Fitting a minibinder to a clostridial DUF1667 protein

The site on this target, a DUF1667 domain-containing protein from Clostridia, posed a mixed chemical problem. Strands bearing small hydroxyl side chains lay beside a hydrophobic helical patch, with arginines and lysines scattered around them. A binder had to cover nonpolar surface while accommodating polar groups that would otherwise face water.

Target sequence: MQTTKVTCVICPVGCEIEVDHELVNGVETVKEVRNNKCPRGLKYASAEVVNPERVLTSTVRINGGEFARIPVKSEKPVPKSSLFECMKQIRQITVTSPVKMGDVIIPNVAGTGINIIATHNG

Starting minibinder, 70 residues: GKKETLKMMKEFTKNYLPAAKDLKKDGMSVKELKEDFTDIMLAIAAMDDDDDEVREAAGEHIHYVFEALQ

Modelled complex:
Amino acid sequence: MQTTKVTCVICPVGCEIEVDHELVNGVETVKEVRNNKCPRGLKYASAEVVNPERVLTSTVRINGGEFARIPVKSEKPVPKSSLFECMKQIRQITVTSPVKMGDVIIPNVAGTGINIIATHNG
Amino acid sequence: GKKETLKMMKEFTKNYLPAAKDLKKDGMSVKELKEDFTDIMLAIAAMDDDDDEVREAAGEHIHYVFEALQ
Repeated sequence: MQTTKVTCVICPVGCEIEVDHELVNGVETVKEVRNNKCPRGLKYASAEVVNPERVLTSTVRINGGEFARIPVKSEKPVPKSSLFECMKQIRQITVTSPVKMGDVIIPNVAGTGINIIATHNG
Repeated sequence: GKKETLKMMKEFTKNYLPAAKDLKKDGMSVKELKEDFTDIMLAIAAMDDDDDEVREAAGEHIHYVFEALQ
């Protein structure tokens, strides 16, 4: 059993929510949530503990066009646990111009099922 | 144009900080995180390289993130 404090960003109050959780068969399971002042805070704090996710933003190298690097992002938030591997894959890739905004640069990055996409033409 | 470029800078900065703090906890150096963010802002700024406001905004975002990662 582990207790994590999460500051709720859903409303301007900024509640310090306490979440009791533990690994059950390798899955983070919420046991109790305390100090939430609204229902959205409960959902937010639970999700942050169970499966924190981040939109990953970065650049990739590009050859054959007018830019040396183009901006990229994860198409959806990726699991926090995958961030390091995602960054490794992004750093190792070089693409060839032309690239269009929205093009998939890395499909299924780090086995997440989530794509890294270009955010600008290159 | 300029509005889209400035909006992208704001979006990337907003998303970068939580991810960078997690990567720092996982052992990525602050120097490396600072270099990566600088590369991001310069790549976005290059899209409207002639604009002083875009260049100034890039510097402001870089300064903000550098202070937040200390």

No experiments informed this work: both the structures and the effects on binding were computed.

The binder met the target with two helices. On the first, Phe12 lay against target Thr57, Pro71, Val72 and Thr119, while Asp22 paired with target Arg54 and Lys80. On the second, Glu32 and Asp36 paired with target Arg91, and Ile40 rested on target Ser58 and Thr59. A script chose the changes, always applying them to the best design so far. Below, residues numbered up to 47 are the binder's, and those with higher numbers are the target's.

1. The first design combined Lys7 to Arg, Tyr16 to Phe and Ile40 to Leu, and the result was a tighter predicted binder than the starting design. Leu40 kept the contacts with target Ser58 and Thr59 and also reached Thr57, perhaps because leucine branches farther from the backbone. Position 7 still had no lasting contact, and position 16 still only grazed Thr57. Binder Phe12 gained a backbone hydrogen bond to Thr57 while leaving Pro71 and Val72. No single change could be credited, and all three were carried forward.

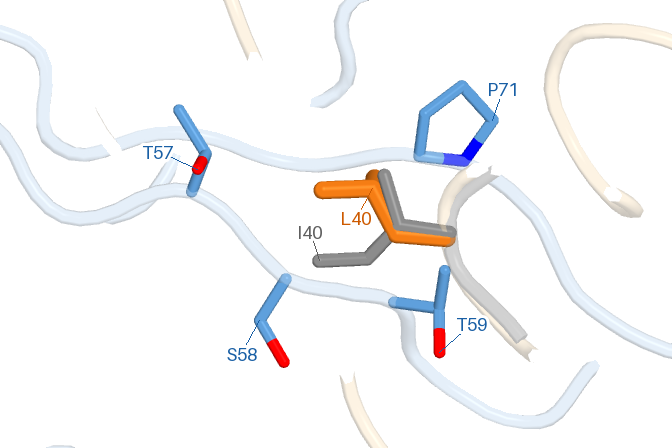
Ile40 to Leu, with the old side chain in gray, the new one in orange, and target Thr57, Ser58, Thr59 and Pro71 in blue. Here and below, any dashes link polar atoms that lie close in one sampled model; the text follows the consensus of the predictions, so the two can differ.

2. For predicted binding, the combination of Glu11 to Phe, Asn15 to Lys and Ala43 to Val was highly detrimental. The binder could no longer be placed reliably, so its new contacts were unknown. Asn15 had touched target Val55, and Ala43 had sat against Arg69. Valine may have crowded that arginine, or the added lysine may have been unwelcome on an already basic surface.

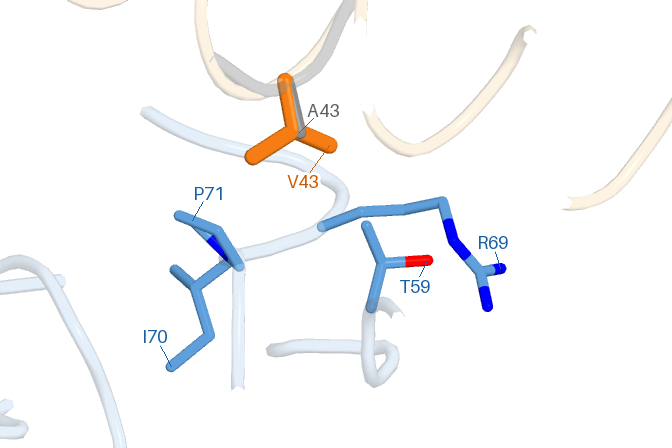
Ala43 to Val, overlaid on the earlier pose beside target Thr59, Arg69, Ile70 and Pro71.

3. The binder with Phe12 to His, Asp26 to Glu and Asp36 to Glu was expected to bind less avidly than the best design so far. His12 formed hydrogen bonds to target Thr57 and Thr119 but gave up the phenyl ring's packing against Thr57 and Lys73. Glu36 kept the Arg91 salt bridge and reached Ser58 and Met87, while position 26 stayed peripheral. Binder Met28 lost target Phe84 and Arg91. The new polar bonds apparently did not repay the lost packing.

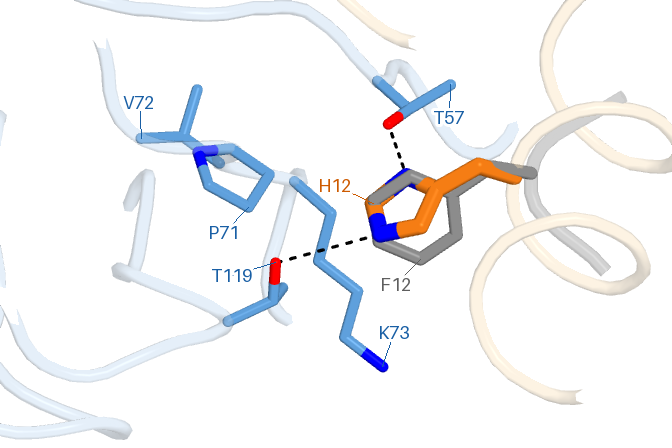
Phe12 to His among target Thr57, Pro71, Val72, Lys73 and Thr119.

4. According to the prediction, Phe12 to Leu, Asp22 to Glu and Asp36 to Gln made the binder much worse at holding the target. No trustworthy arrangement of the complex emerged. Although each change looked conservative, together they removed the ring lying against target Thr57, lengthened the acid serving Arg54 and Lys80, and neutralized a partner of Arg91. Any of these could have contributed.

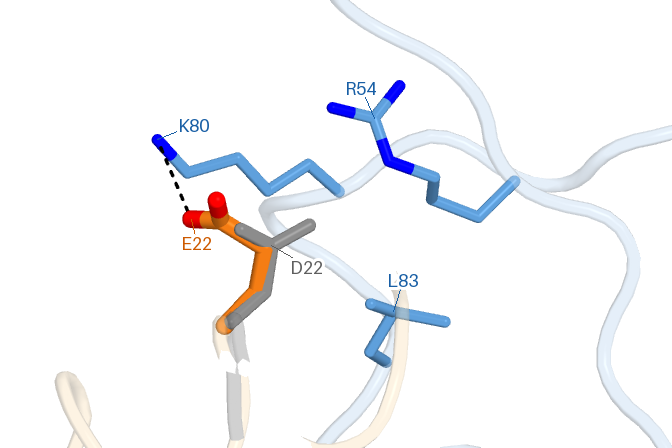
Asp22 to Glu with target Arg54, Lys80 and Leu83.

5. Next to be evaluated were Phe12 to Tyr and Ala19 to Thr, which gave a far looser predicted binder than the best design so far. Tyr12 stayed against target Thr57 and Thr119 and hydrogen bonded to the latter, but lost Lys73. Thr19 kept Leu83 and lost Arg54. On the second helix, Ile44 parted from target Pro71 and Met47 from Phe67, suggesting that accommodating the added hydroxyls had shifted the binder.

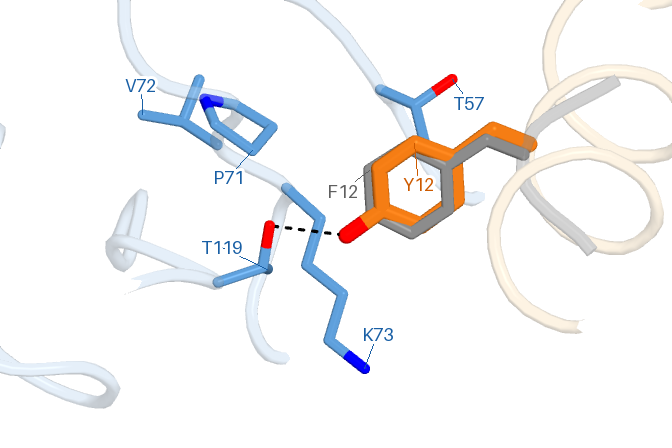
Phe12 to Tyr beside target Thr57, Lys73 and Thr119.

6. Taken together, Ala19 to Thr, Asp22 to Glu and Met47 to Gln were strongly detrimental to computed binding. Thr19 traded its contact with target Arg54 for a hydrogen bond to the Val55 backbone, and Glu22 preserved the salt bridges. Gln47, however, kept only His120, whereas methionine had also covered Phe67 and Pro71. An amide probably suited those nonpolar rings poorly, though binder Phe12 also lost its backbone hydrogen bond.

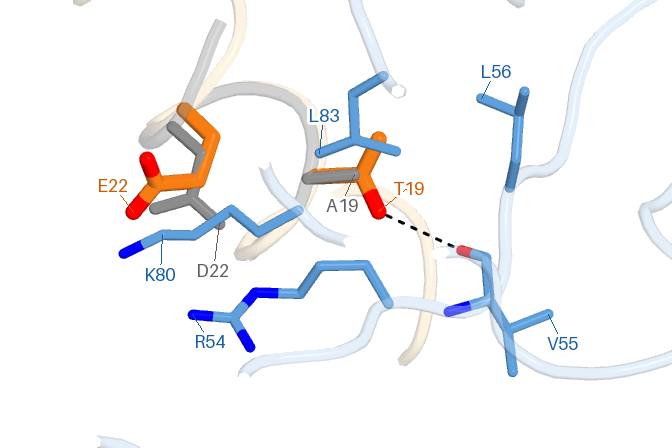
Asp22 to Glu and Ala19 to Thr with target Arg54, Val55, Lys80 and Leu83.

7. With Glu11 to Gln, Pro18 to Tyr and Ala19 to Leu, the binder was predicted to bind far less avidly than the best design so far. Its position on the target was uncertain. Glu11 and Pro18 had only brushed the surface, but Ala19 had fitted against target Arg54 and Leu83, where leucine may have been too large.

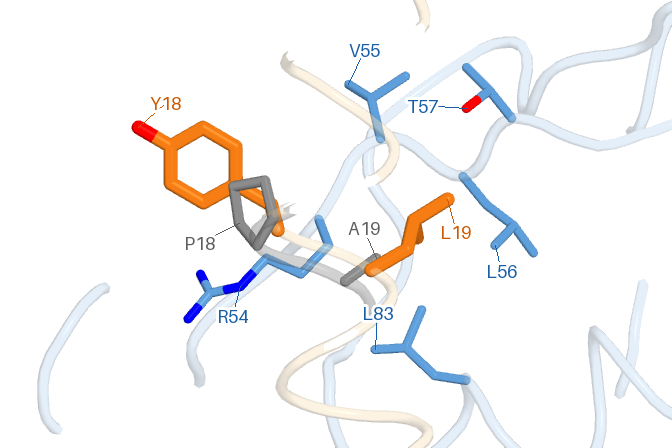
Ala19 to Leu and Pro18 to Tyr, overlaid on the earlier pose near target Arg54, Val55, Leu56 and Leu83.

8. By the prediction, Pro18 to Leu, Ala19 to Val and Leu40 to Ile left the binder about as good at holding the target as before. Val19 kept target Arg54 and Leu83 and added Leu56, while Leu18 remained marginal. Ile40 lost Thr57, binder Phe12 regained Pro71 and Val72, and Met47 lost Phe67. Valine has nearly the shape of threonine, so its acceptance hinted that position 19 tolerated modest nonpolar bulk better than a hydroxyl. These changes were not kept.

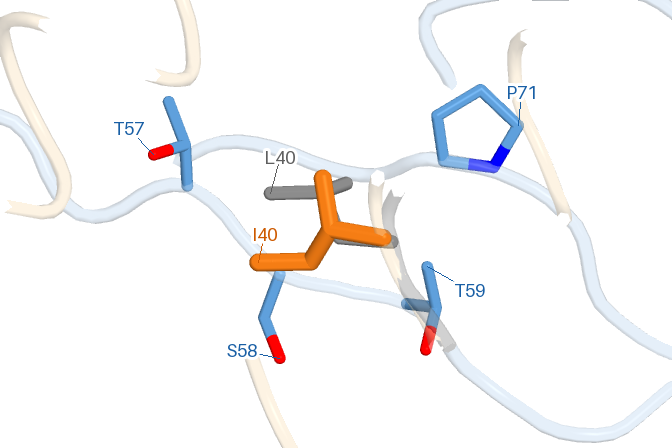
Leu40 to Ile with target Thr57, Ser58, Thr59 and Pro71.

9. The changes under evaluation were Phe12 to Ile and Ala43 to Gly, and the modelled binder was far looser than the best design so far. Ile12 merely skimmed target Thr57, and Gly43 had no side chain to offer Arg69. Binder Ile44 and Ala46 also lost Pro71 and Phe67, respectively. New hydrogen bonds from Asp36 to target Ser58 and Thr59 seemingly could not make up for the uncovered surface.

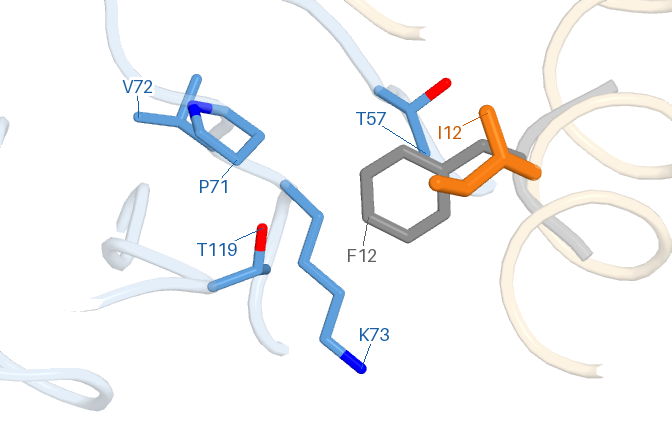
Phe12 to Ile beside target Thr57, Lys73 and Thr119.

10. For modelled binding, pairing Phe12 to Tyr with Phe16 to Gly was severely detrimental. The calculation gave no dependable placement. Phe16 had scarcely touched target Thr57, but glycine tends to destabilize helices and may have undermined the one presenting residue 12. Tyrosine had also been present in design 5, so it remained a suspect.

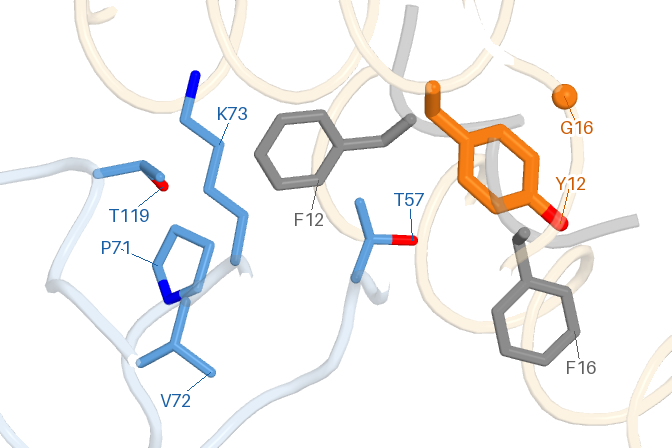
Phe12 to Tyr and Phe16 to Gly, overlaid on the earlier pose near target Thr57, Pro71, Lys73 and Thr119.

11. The binder carrying Asp22 to Arg, Ala46 to Met and Met47 to Asp was expected to bind much less avidly than the best design so far. Its contacts could not be assigned, but the old ones suggested reasons. Arg22 would face the like charges of target Arg54 and Lys80, and Asp47 would bring a carboxylate to Phe67 and Pro71. Met46 also added bulk where alanine had met Phe67.

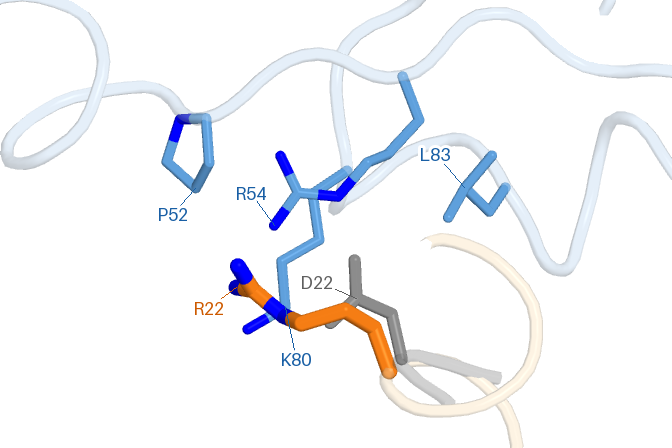
Asp22 to Arg, overlaid on the earlier pose beside target Arg54, Lys80 and Leu83.

12. According to the calculation, Glu11 to Asp, Asp26 to Asn and Asp39 to Ile made the binder far worse at holding the target. Positions 11 and 26 had little contact before or after. Ile39 lay against target Thr59 and Arg69 but could not reproduce aspartate's salt bridge to that arginine. This was a plausible cost, alongside the loss of binder Ala43's contact with Arg69 and of Phe12's backbone hydrogen bond.

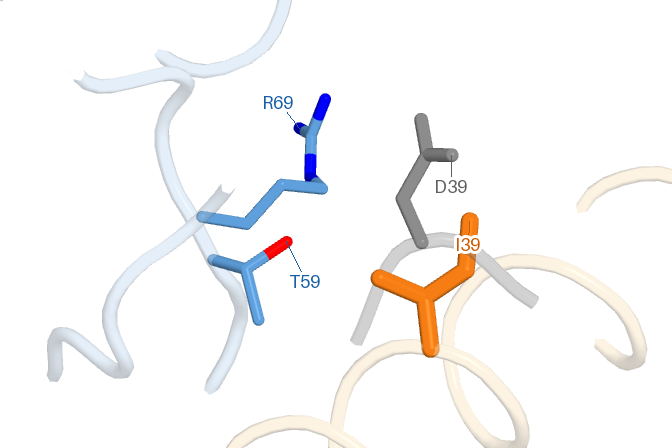
Asp39 to Ile with target Thr59 and Arg69.

13. This design tested Asp36 to Glu with Leu40 to Ser, and it was a looser predicted binder than the best design so far. Glu36 again kept target Arg91 and reached Ser58 and Met87. Ser40 hydrogen bonded to Thr59 but no longer covered Thr57 or Ser58, and binder Phe12 slipped off Thr119. Despite its hydroxyls, this target strand seemed to prefer a nonpolar cover, perhaps because threonines also present methyl groups.

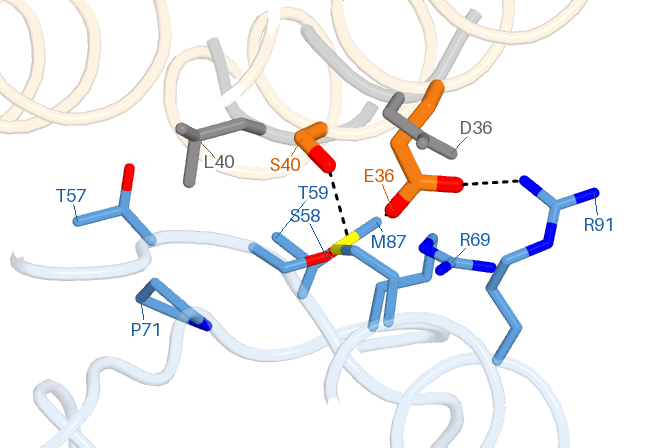
Leu40 to Ser and Asp36 to Glu with target Thr57, Ser58, Thr59, Met87 and Arg91.

14. For predicted binding, Asp36 to Lys with Leu40 to Phe was highly detrimental. How the two proteins would meet was left unresolved. Lysine put a positive charge where aspartate had paired with target Arg91, inviting repulsion, and a rigid phenyl ring may not have fitted leucine's place on the strand.

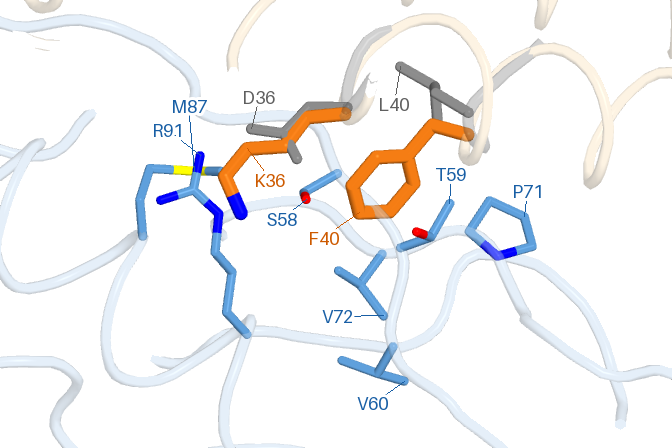
Leu40 to Phe and Asp36 to Lys, overlaid on the earlier pose near target Ser58, Thr59, Met87 and Arg91.

15. The binder with Asn15 to Tyr and Glu32 to Gln was expected to bind more avidly than the best design so far. Tyr15 kept target Val55 and extended to Thr57, plausibly because a broad ring covers more surface than a short amide. Gln32 exchanged a salt bridge with Arg91 for packing against it, while binder Asp36 retained its own bridge and gained Met87. The two contributions could not be separated, and both changes were carried forward.

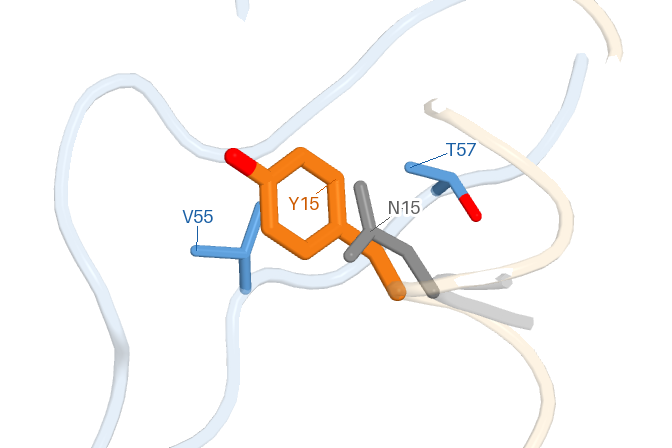
Asn15 to Tyr with target Val55 and Thr57.

16. According to the prediction, Asp26 to Glu, Leu40 to Pro and Ala46 to Ser made this updated binder much worse at holding the target. Pro40 reached only target Thr59, Ser46 lost Phe67, and Glu26 stayed at the margin. Proline lacks the backbone hydrogen that helices use for bonding and may have distorted the second helix. The losses extended to the first, where Phe12 left target Lys73 and Thr119.

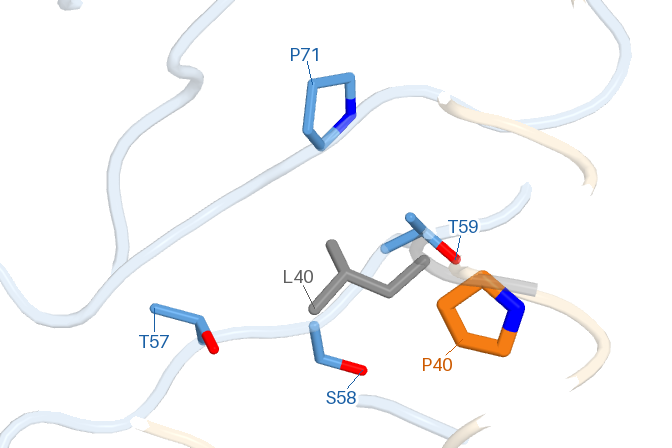
Leu40 to Pro with target Thr57, Ser58, Thr59 and Pro71.

17. Here Asp22 to Gly and Leu23 to Val were evaluated, giving a far looser computed binder than the best design so far. No bound geometry could be trusted. Glycine removed the acid that had paired with target Arg54 and Lys80, and valine was probably too short to span Leu83, Phe84 and Met87 as leucine had. Both replacements also favor helices less.

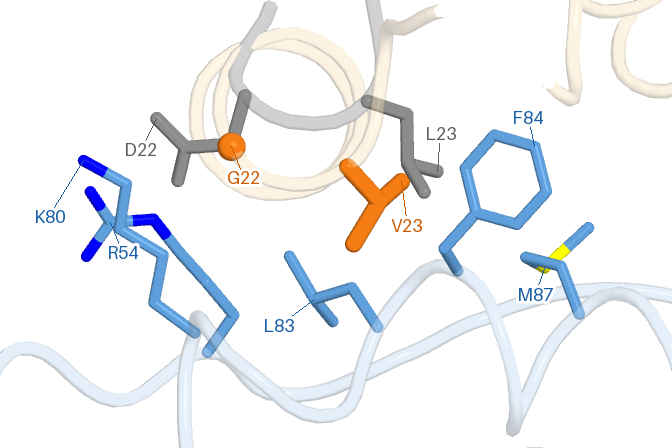
Leu23 to Val and Asp22 to Gly, overlaid on the earlier pose near target Arg54, Lys80, Leu83, Phe84 and Met87.

18. For computed binding, Pro18 to Glu, Leu40 to Asn and Ala46 to Val were together strongly detrimental. The binder's placement was too uncertain to yield contacts. Asparagine is close to leucine in shape but polar, so the result agreed with a preference for aliphatic cover over target Thr57, Ser58 and Thr59. Effects of Glu18 near Arg54 or Val46 near Phe67 could not be excluded.

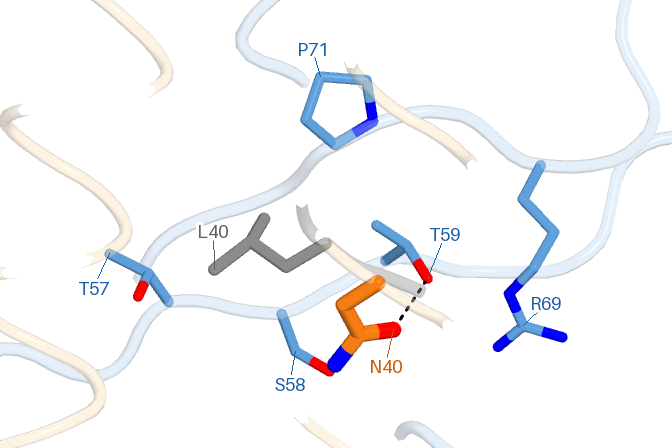
Leu40 to Asn with target Thr57, Ser58, Thr59, Arg69 and Pro71.

The best design overall was design 15, which carried Lys7 to Arg, Asn15 to Tyr, Tyr16 to Phe, Glu32 to Gln and Ile40 to Leu. It was predicted to bind far better than the starting design, and its interface was modelled with confidence.

Final sequence: GKKETLRMMKEFTKYFLPAAKDLKKDGMSVKQLKEDFTDLMLAIAAMDDDDDEVREAAGEHIHYVFEALQ

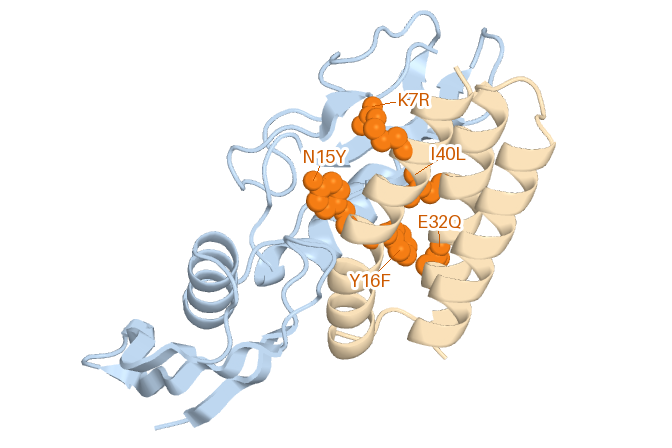
The final complex, with the target in pale blue, the binder in pale orange, and side chains that differ from the start as orange spheres.

Because changes always came in groups, the preferences of single positions remained inferences. The predictions favored nonpolar cover around target Thr57: phenylalanine at binder position 12, tyrosine at 15, and leucine or isoleucine at 40. They favored a small nonpolar residue at 19, leucine at 23 against the target's hydrophobic helix, and methionine at 47 against Pro71 and His120, with Met28, Ala43, Ile44 and Ala46 completing the surface. Around this, they favored aspartates at 22, 36 and 39, facing target Arg54 and Lys80, Arg91, and Arg69, respectively. They disfavored designs that replaced Phe12, removed or reversed those charges, introduced glycine or proline into the contact helices, or gave up nonpolar packing for extra hydrogen bonds.